Biochemist: The target is the bacterial UPF0102 protein HY575_02460, or possibly one domain of it: MSRRQEVAVAGEAAARAFLEARGLRVLASRFRALRGEIDLVAREGSTVVFVEVKTRRTATFGPPEGAVRAPKQRQIAKVAEAFLSASGLRGAPCRFDVVAVDLAAHPARVTWIRDAFPAEGLPLL

The starting binder is a nanobody: QVQLVESGGGLVQAEGSLRLSCLVSGDLFSDHSTGWYRQAPGKQREFVARINSVGSTWYADSVRGRFTISKDNSKKTLYLQMGSLQPEDTAVYYCRLSAARVYWGQGTQVTVSS

Predicted starting complex, target first:
């Protein structure tokens, strides 16, 4: 496992623990479809939450920011649609979150940006 | 307990402007995404604009450049500044807050005459 893979695994584990501590139920990790991947899929109440985890290991100025560029947003939305179809959850309310993990902090600093980008091509809600 | 109350709708001539407001009761406003949706007669409710807890904004293509979403956390109020209004913008406009569950306002009617 490369160092970059180790950082990604640690970041995803921190994000999962963070979300579970806040009452979300993780439904899938690293869900793959259509040549894309979603880092975490969770449920908060009736809402399916698709999570992009952004991890850094080196402190920089300011907090970690979770911007997801438009091509990645479109890829995530397509994979999310595949998840909803495969899971029998079509029509469920959904949203896309970012969890930014700063592993340079001790303990690791986690920033949760709910509804970080719109659900292009998915059902409303 | 969360309630959303829209105001500011009405009748306006084409190319005119309106500003919608949505007052959000409760403590969920500042940390959650909020937005505007609209529904014209016989059509599905559609996304108009959204703003998240860090101030990032998104717009439907049909309103980009004409509408501006903003919020004031101290007043717990979401705004939609609508400019260059066209008859196709006629709809009931709804405020939405996305949390563990989705909350909707009652809606406010916007009518754009030609």
């Amino acid at each position: 496992m490369s160092r970059r893979q180790e950082v990604a695994v640690a970041g995803e584990a921190a994000a999962r623990a963070f979300l579970e501590a806040r009452g979300l139920r993780v439904l899938a990790s690293r869900f793959r479809a259509l040549r894309g991947e979603i880092d975490l899929v969770a449920r908060e109440g009736s809402t399916v939450v698709f999570v992009e985890v952004k991890t850094r290991r080196t402190a920089t100025f300011g907090p970690p920011e979770g911007a997801v560029r438009a091509p990645k947003q479109r890829q995530i939305a397509k994979v999310a649609e595949a998840f909803l179809s495969a899971s029998g959850l079509r029509g469920a309310p959904c949203r896309f979150d970012v969890v930014a993990v700063d592993l340079a902090a001790h303990p690791a600093r986690v920033t949760w940006i709910r509804d970080a980008f719109p659900a292009e091509g998915l059902p409303l809600l | 307990q969360v309630q959303l109350v829209e105001s500011g709708g009405g009748l306006v001539q084409a190319e005119g402007s309106l500003r919608l407001s949505c007052l959000v009761s409760g403590d969920l406003f500042s940390d959650h995404s909020t937005g505007w949706y609209r529904q014209a007669p016989g059509k599905q409710r559609e996304f108009v604009a959204r703003i998240n807890s860090v101030g990032s904004t998104w717009y439907a293509d049909s309103v980009r450049g004409r509408f501006t979403i903003s919020k004031d956390n101290s007043k717990k109020t979401l705004y939609l500044q609508m400019g260059s209004l066209q008859p196709e913008d006629t709809a009931v406009y709804y405020c939405r807050l996305s949390a563990a569950r989705v909350y909707w306002g009652q809606g406010t009617q916007v009518t754009v005459s030609s």

Where is the site?

Structural biologist: It spans strands and loops of the target: E44 to T47, P93 to R95, I113 to P118, and L124 and L125. Numbering runs sequentially along each chain, with no antibody scheme. All structures and outcomes here are a model's predictions, unverified by measurement.

Biochemist: Call the best design so far the incumbent. What is the net effect on binding of H32→K in its CDR1?

Structural biologist: A predicted net loss. Neither the starting nanobody nor this mutant can be placed reliably on the target, so contacts offer no explanation.

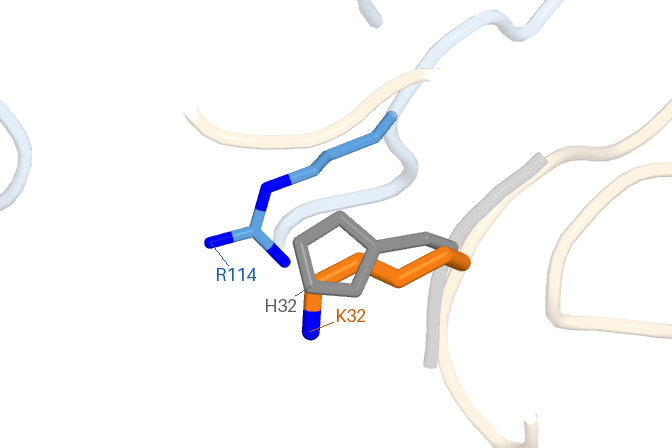
H32→K near target R114, with the old side chain gray, the new one orange and target residues blue. Dashes in these pictures mark polar contacts in a single prediction; the text follows the consensus of the predictions, so the two can differ.

Biochemist: Is H32→Y + R101→G harmful or helpful to the complex?

Structural biologist: Helpful, in the model, and this mutant becomes the incumbent. A defined pose emerges: Y32 hydrogen-bonds to target E44 and rests against both it and target R114, while G101 in CDR3 only grazes target S46 and T47. Tyrosine's ring and hydroxyl plausibly suit those long, charged side chains, but the replacements arrive together, so neither can claim the gain alone.

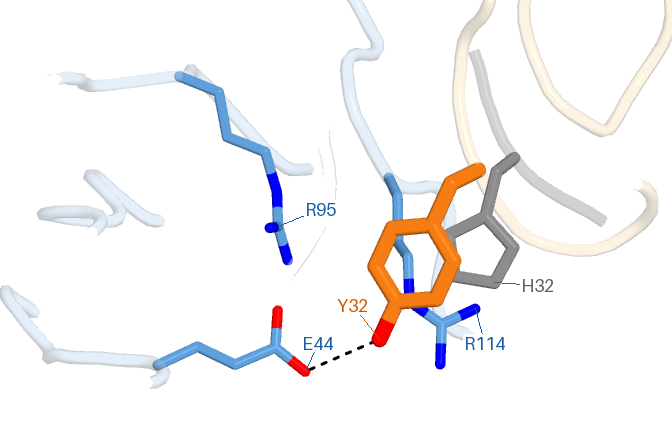
H32→Y beside target E44, R95 and R114.

Biochemist: Would swapping the incumbent for the A100→H mutant improve our hit?

Structural biologist: Yes, a predicted improvement, and it is carried forward. Like alanine, this CDR3 histidine lies against target E44 and pairs its backbone with that of target S46, though the bonds to target T47 drop out. Binder N52 also gains contact with target D115. The larger side chain may seat the nanobody better, but the local contacts show no clear cause.

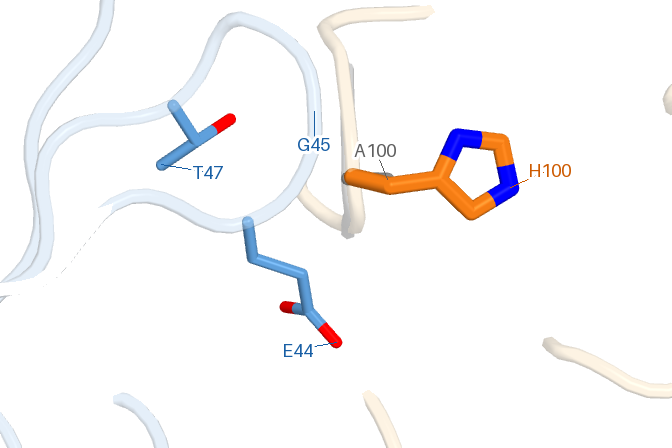
A100→H beside target E44, G45 and T47.

Biochemist: What does S33→T in CDR1 do to binding overall?

Structural biologist: A large loss is predicted. Serine nestles against target D115 and hydrogen-bonds to it, whereas the mutant has no dependable pose. Threonine keeps the hydroxyl, so its extra methyl group may be hard to accommodate.

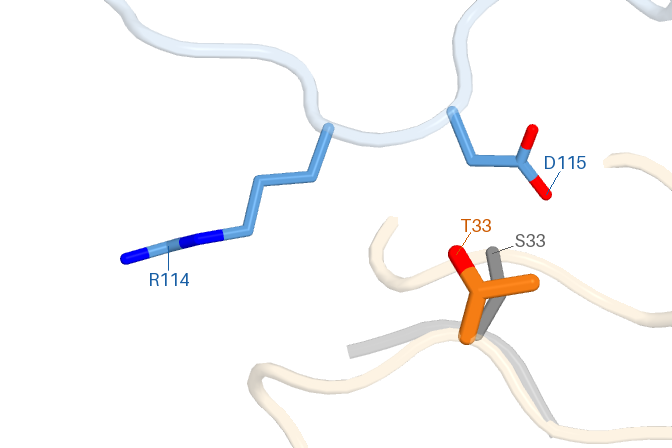
S33→T laid onto the earlier design's pose, with target R114 and D115.

Biochemist: Does S33→P help or harm the complex?

Structural biologist: It is expected to harm it, so S33 stays. Proline still touches target D115, and binder W58 now does too, but the hydrogen bond from position 33 disappears, as does the one from binder A99's backbone to target R95. The aspartate seems to prefer a small hydrogen-bond donor.

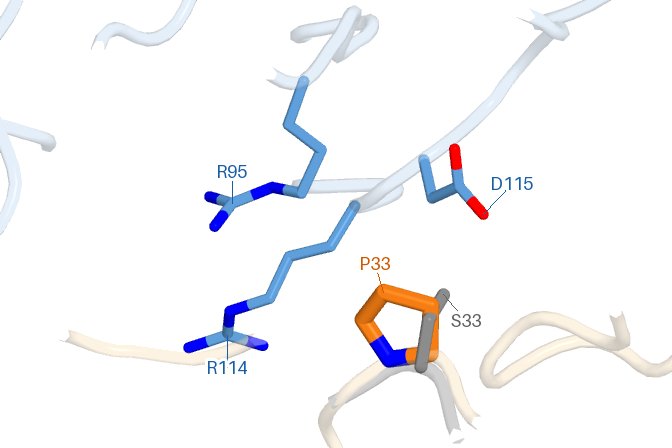
S33→P beside target R95, R114 and D115.

Biochemist: Would G101→Y improve on the incumbent?

Structural biologist: No, it is a lateral change in the model, and glycine stays. Tyrosine turns a glancing contact into packing against target S46, but binder A99 loses its backbone bond to target R95. The two effects may cancel.

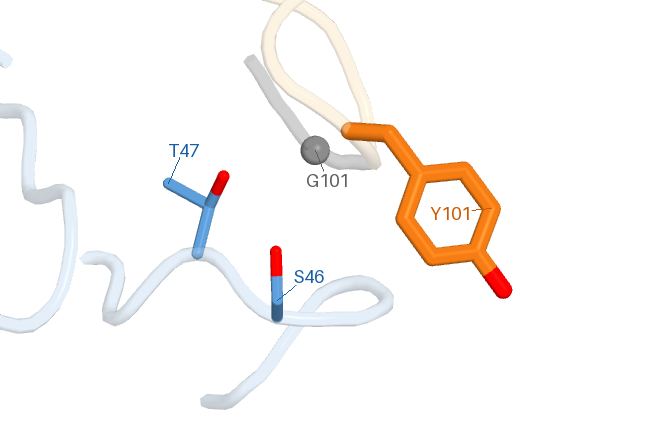
G101→Y beside target S46 and T47.

Biochemist: What is the net effect of A99→K in CDR3?

Structural biologist: A large loss in predicted binding. Alanine's backbone hydrogen-bonds to target T47 and R95, and with lysine the model cannot settle on a placement. A long, positive side chain may be crowded here, or repelled by that arginine.

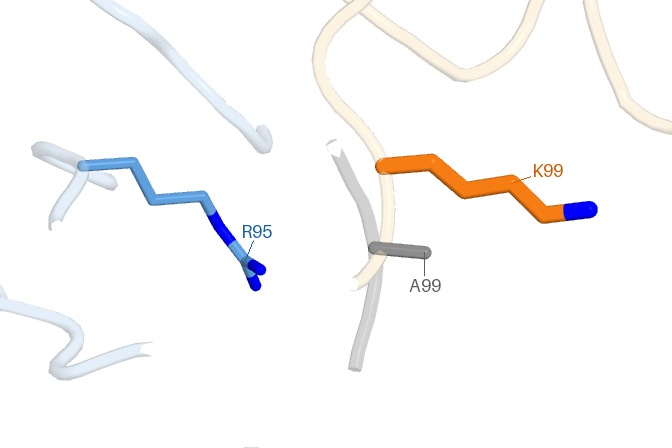
A99→K near target R95.

Biochemist: And is A99→P harmful or helpful?

Structural biologist: Very harmful, by prediction, again with no trustworthy pose. Proline removes the backbone NH and restricts the loop's shape, which probably conflicts with the backbone bonding at this position. A99 stays.

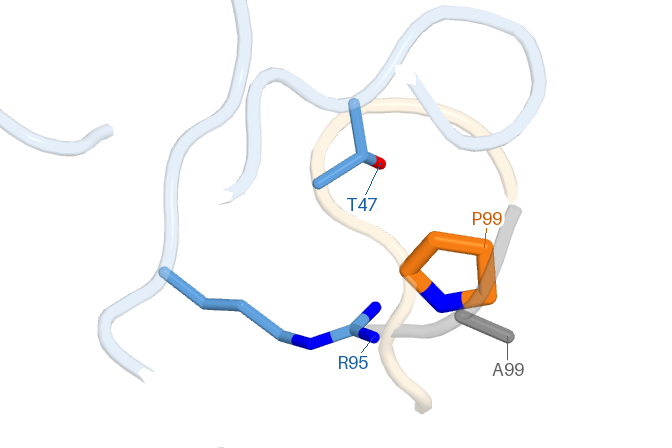
A99→P laid onto the earlier design's pose, with target T47 and R95.

Biochemist: Would moving to the S98→L mutant improve our hit?

Structural biologist: Yes, a large predicted improvement, making it the incumbent. Serine at this CDR3 position has no consistent partner, while leucine lies against target R95. Backbone hydrogen bonds also form from binder H100 to target S46 and from binder G101 to target T47. Leucine probably covers the arginine's hydrocarbon stem and steadies the loop.

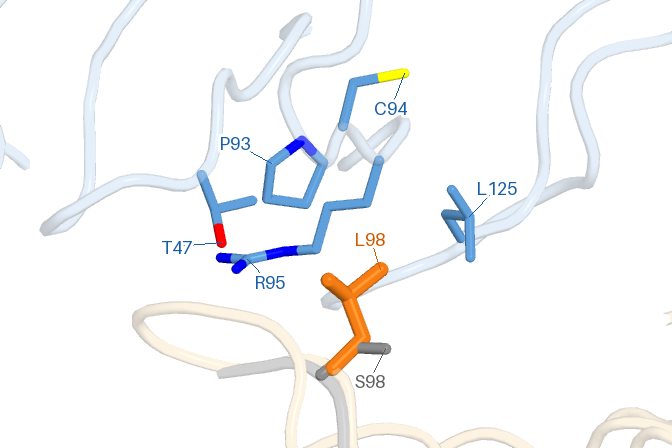
S98→L among target T47, P93, C94, R95 and L125.

Biochemist: How does binding change with V54→I in CDR2?

Structural biologist: No net effect is predicted, so valine stays. Both side chains make hydrophobic contact with target I113, and the extra carbon finds no new partner.

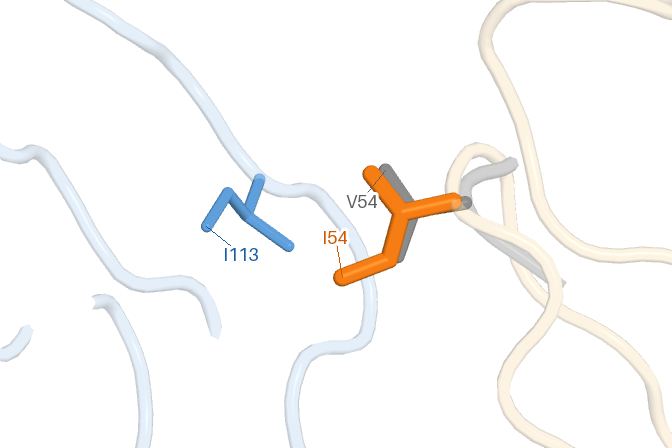
V54→I beside target I113.

Biochemist: Is R50→Y, also in CDR2, helpful or harmful?

Structural biologist: Harmful to the modelled complex, so arginine stays. Tyrosine preserves the packing against target D115 and P118 but cannot make arginine's salt bridge to that aspartate. The positive charge appears to supply something that bulk cannot.

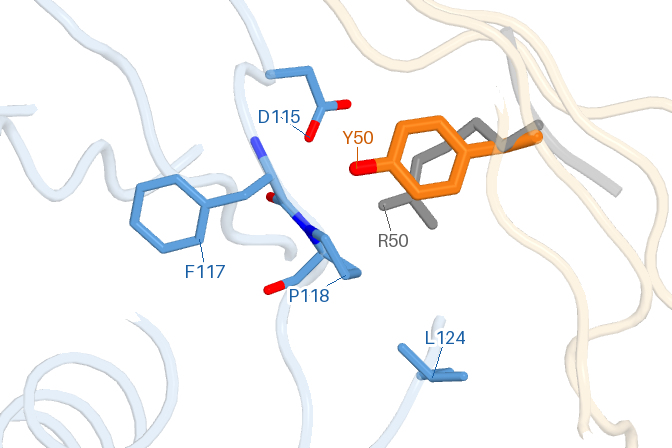
R50→Y among target D115, F117, P118 and L124.

Biochemist: Would trading the incumbent for A99→S be an improvement?

Structural biologist: No, the predicted move is sideways, and alanine remains. Serine keeps the backbone bonds to target T47 and R95. Taken with lysine and proline, this suggests that the position needs a small residue with an ordinary backbone.

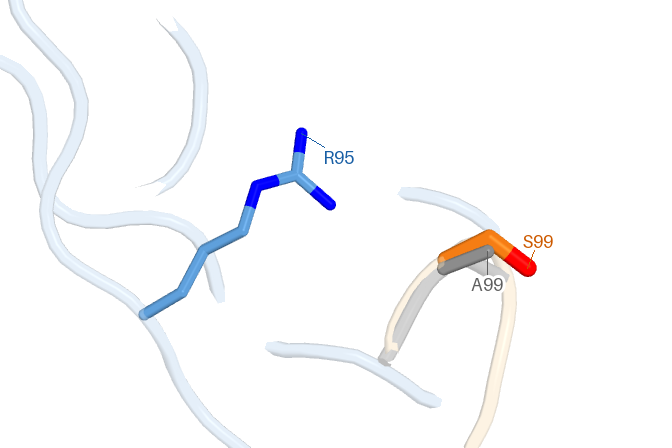
A99→S beside target R95.

Biochemist: What is the net effect of V102→I in CDR3?

Structural biologist: Essentially none on computed binding. Isoleucine keeps valine's contact with target P93 and also reaches target L125, but the added contact brings no evident benefit. Valine is retained.

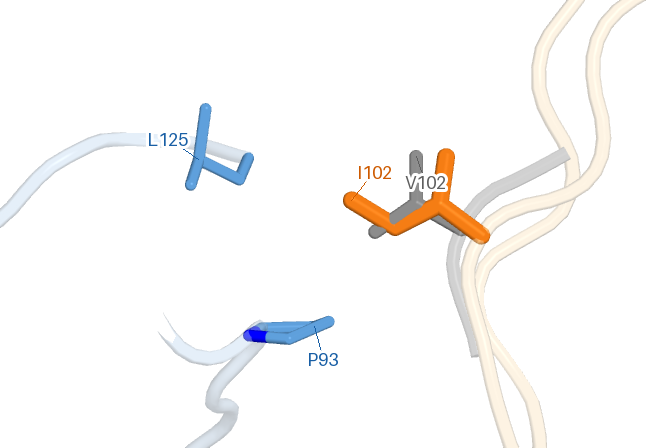
V102→I beside target P93 and L125.

Biochemist: Does N52→L in CDR2 harm or help?

Structural biologist: The predicted harm is severe, so N52 stays. Asparagine sits against target D115 and hydrogen-bonds to its backbone. Leucine's side chain cannot make that bond and touches target A116 instead. Binder R50 also loses its salt bridge, and binder W58 its contacts with target A116 and F117, suggesting that asparagine holds this whole stretch in position.

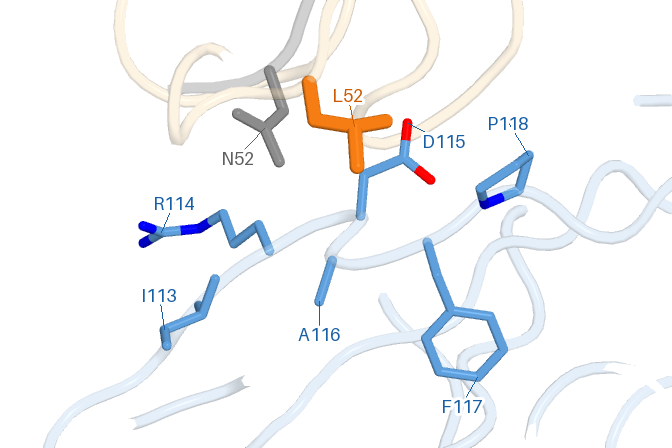
N52→L beside target I113 through P118.

Biochemist: Would G101→R, restoring the starting residue, improve our hit?

Structural biologist: No, it is a lateral change by prediction, and glycine stays. Arginine only brushes target S46 and T47. Glycine's backbone bond to the latter is lost, while binder H100 gains one to it. This hints that Y32 drives the earlier paired gain, although CDR3 has changed since then.

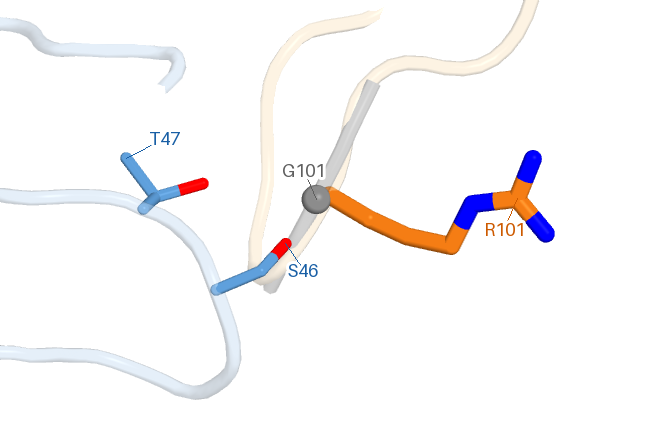
G101→R beside target S46 and T47.

Biochemist: What is the net effect of V54→I + G101→R?

Structural biologist: Predicted binding is about the same, and neither is adopted. I54 meets target I113 as valine does, R101 skims target S46 and T47, and binder H100 again gains a backbone bond as position 101 loses one. The pair behaves like its parts.

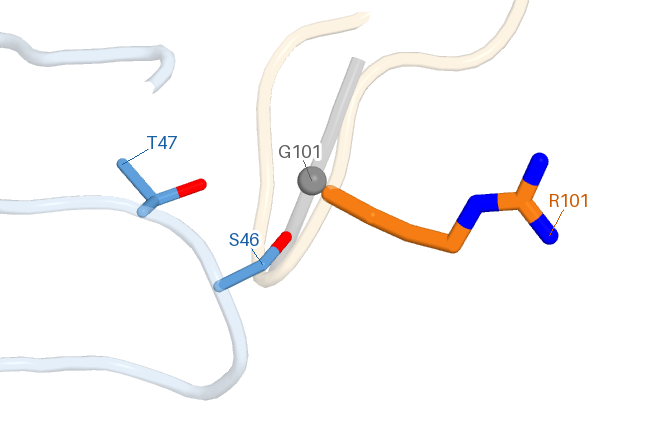
G101→R in the double mutant, beside target S46 and T47.

Biochemist: Which design comes out best overall?

Structural biologist: The one carrying H32→Y + S98→L + A100→H + R101→G. It is predicted to bind far better than the start, with a confidently modelled interface.

Its sequence is: QVQLVESGGGLVQAEGSLRLSCLVSGDLFSDYSTGWYRQAPGKQREFVARINSVGSTWYADSVRGRFTISKDNSKKTLYLQMGSLQPEDTAVYYCRLLAHGVYWGQGTQVTVSS

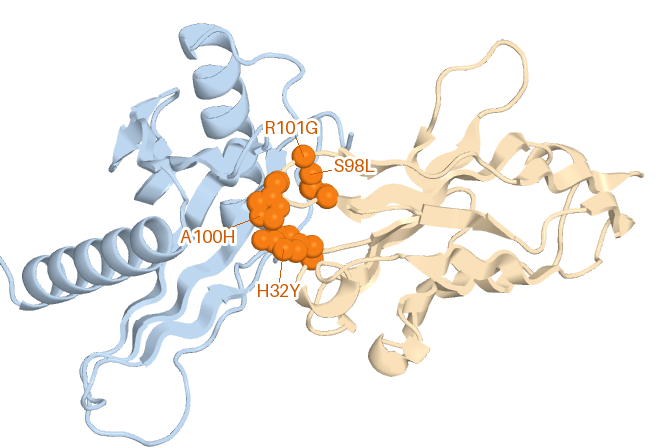
The final complex, with the target pale blue, the binder pale orange and side chains that differ from the start as orange spheres.

Biochemist: So what does this target want from a binder?

Structural biologist: The predictions favor polar partners around target D115: a small hydroxyl at binder position 33, a positive charge at 50 and a hydrogen-bonding amide at 52. They also favor tyrosine at 32 against target E44 and R114, leucine at 98 against target R95, and histidine at 100 against target E44. Binder residues 99 to 101 hold target S46, T47 and R95 through their backbone, with alanine or serine fitting at 99.

Hydrophobic contacts complete the modelled interface, with binder V54 on target I113, binder V102 on target P93, and binder W58 on target A116 to P118. Framework Y37 and F47 of the nanobody meet target L124, and its R96 meets target L125, although no mutant tests those three or W58.

The larger side chains tried at binder positions 54, 101 and 102 bring no clear predicted gain. The replacements to avoid are lysine at 32, threonine or proline at 33, lysine or proline at 99, and those that give up the charge at 50 or the hydrogen bond at 52.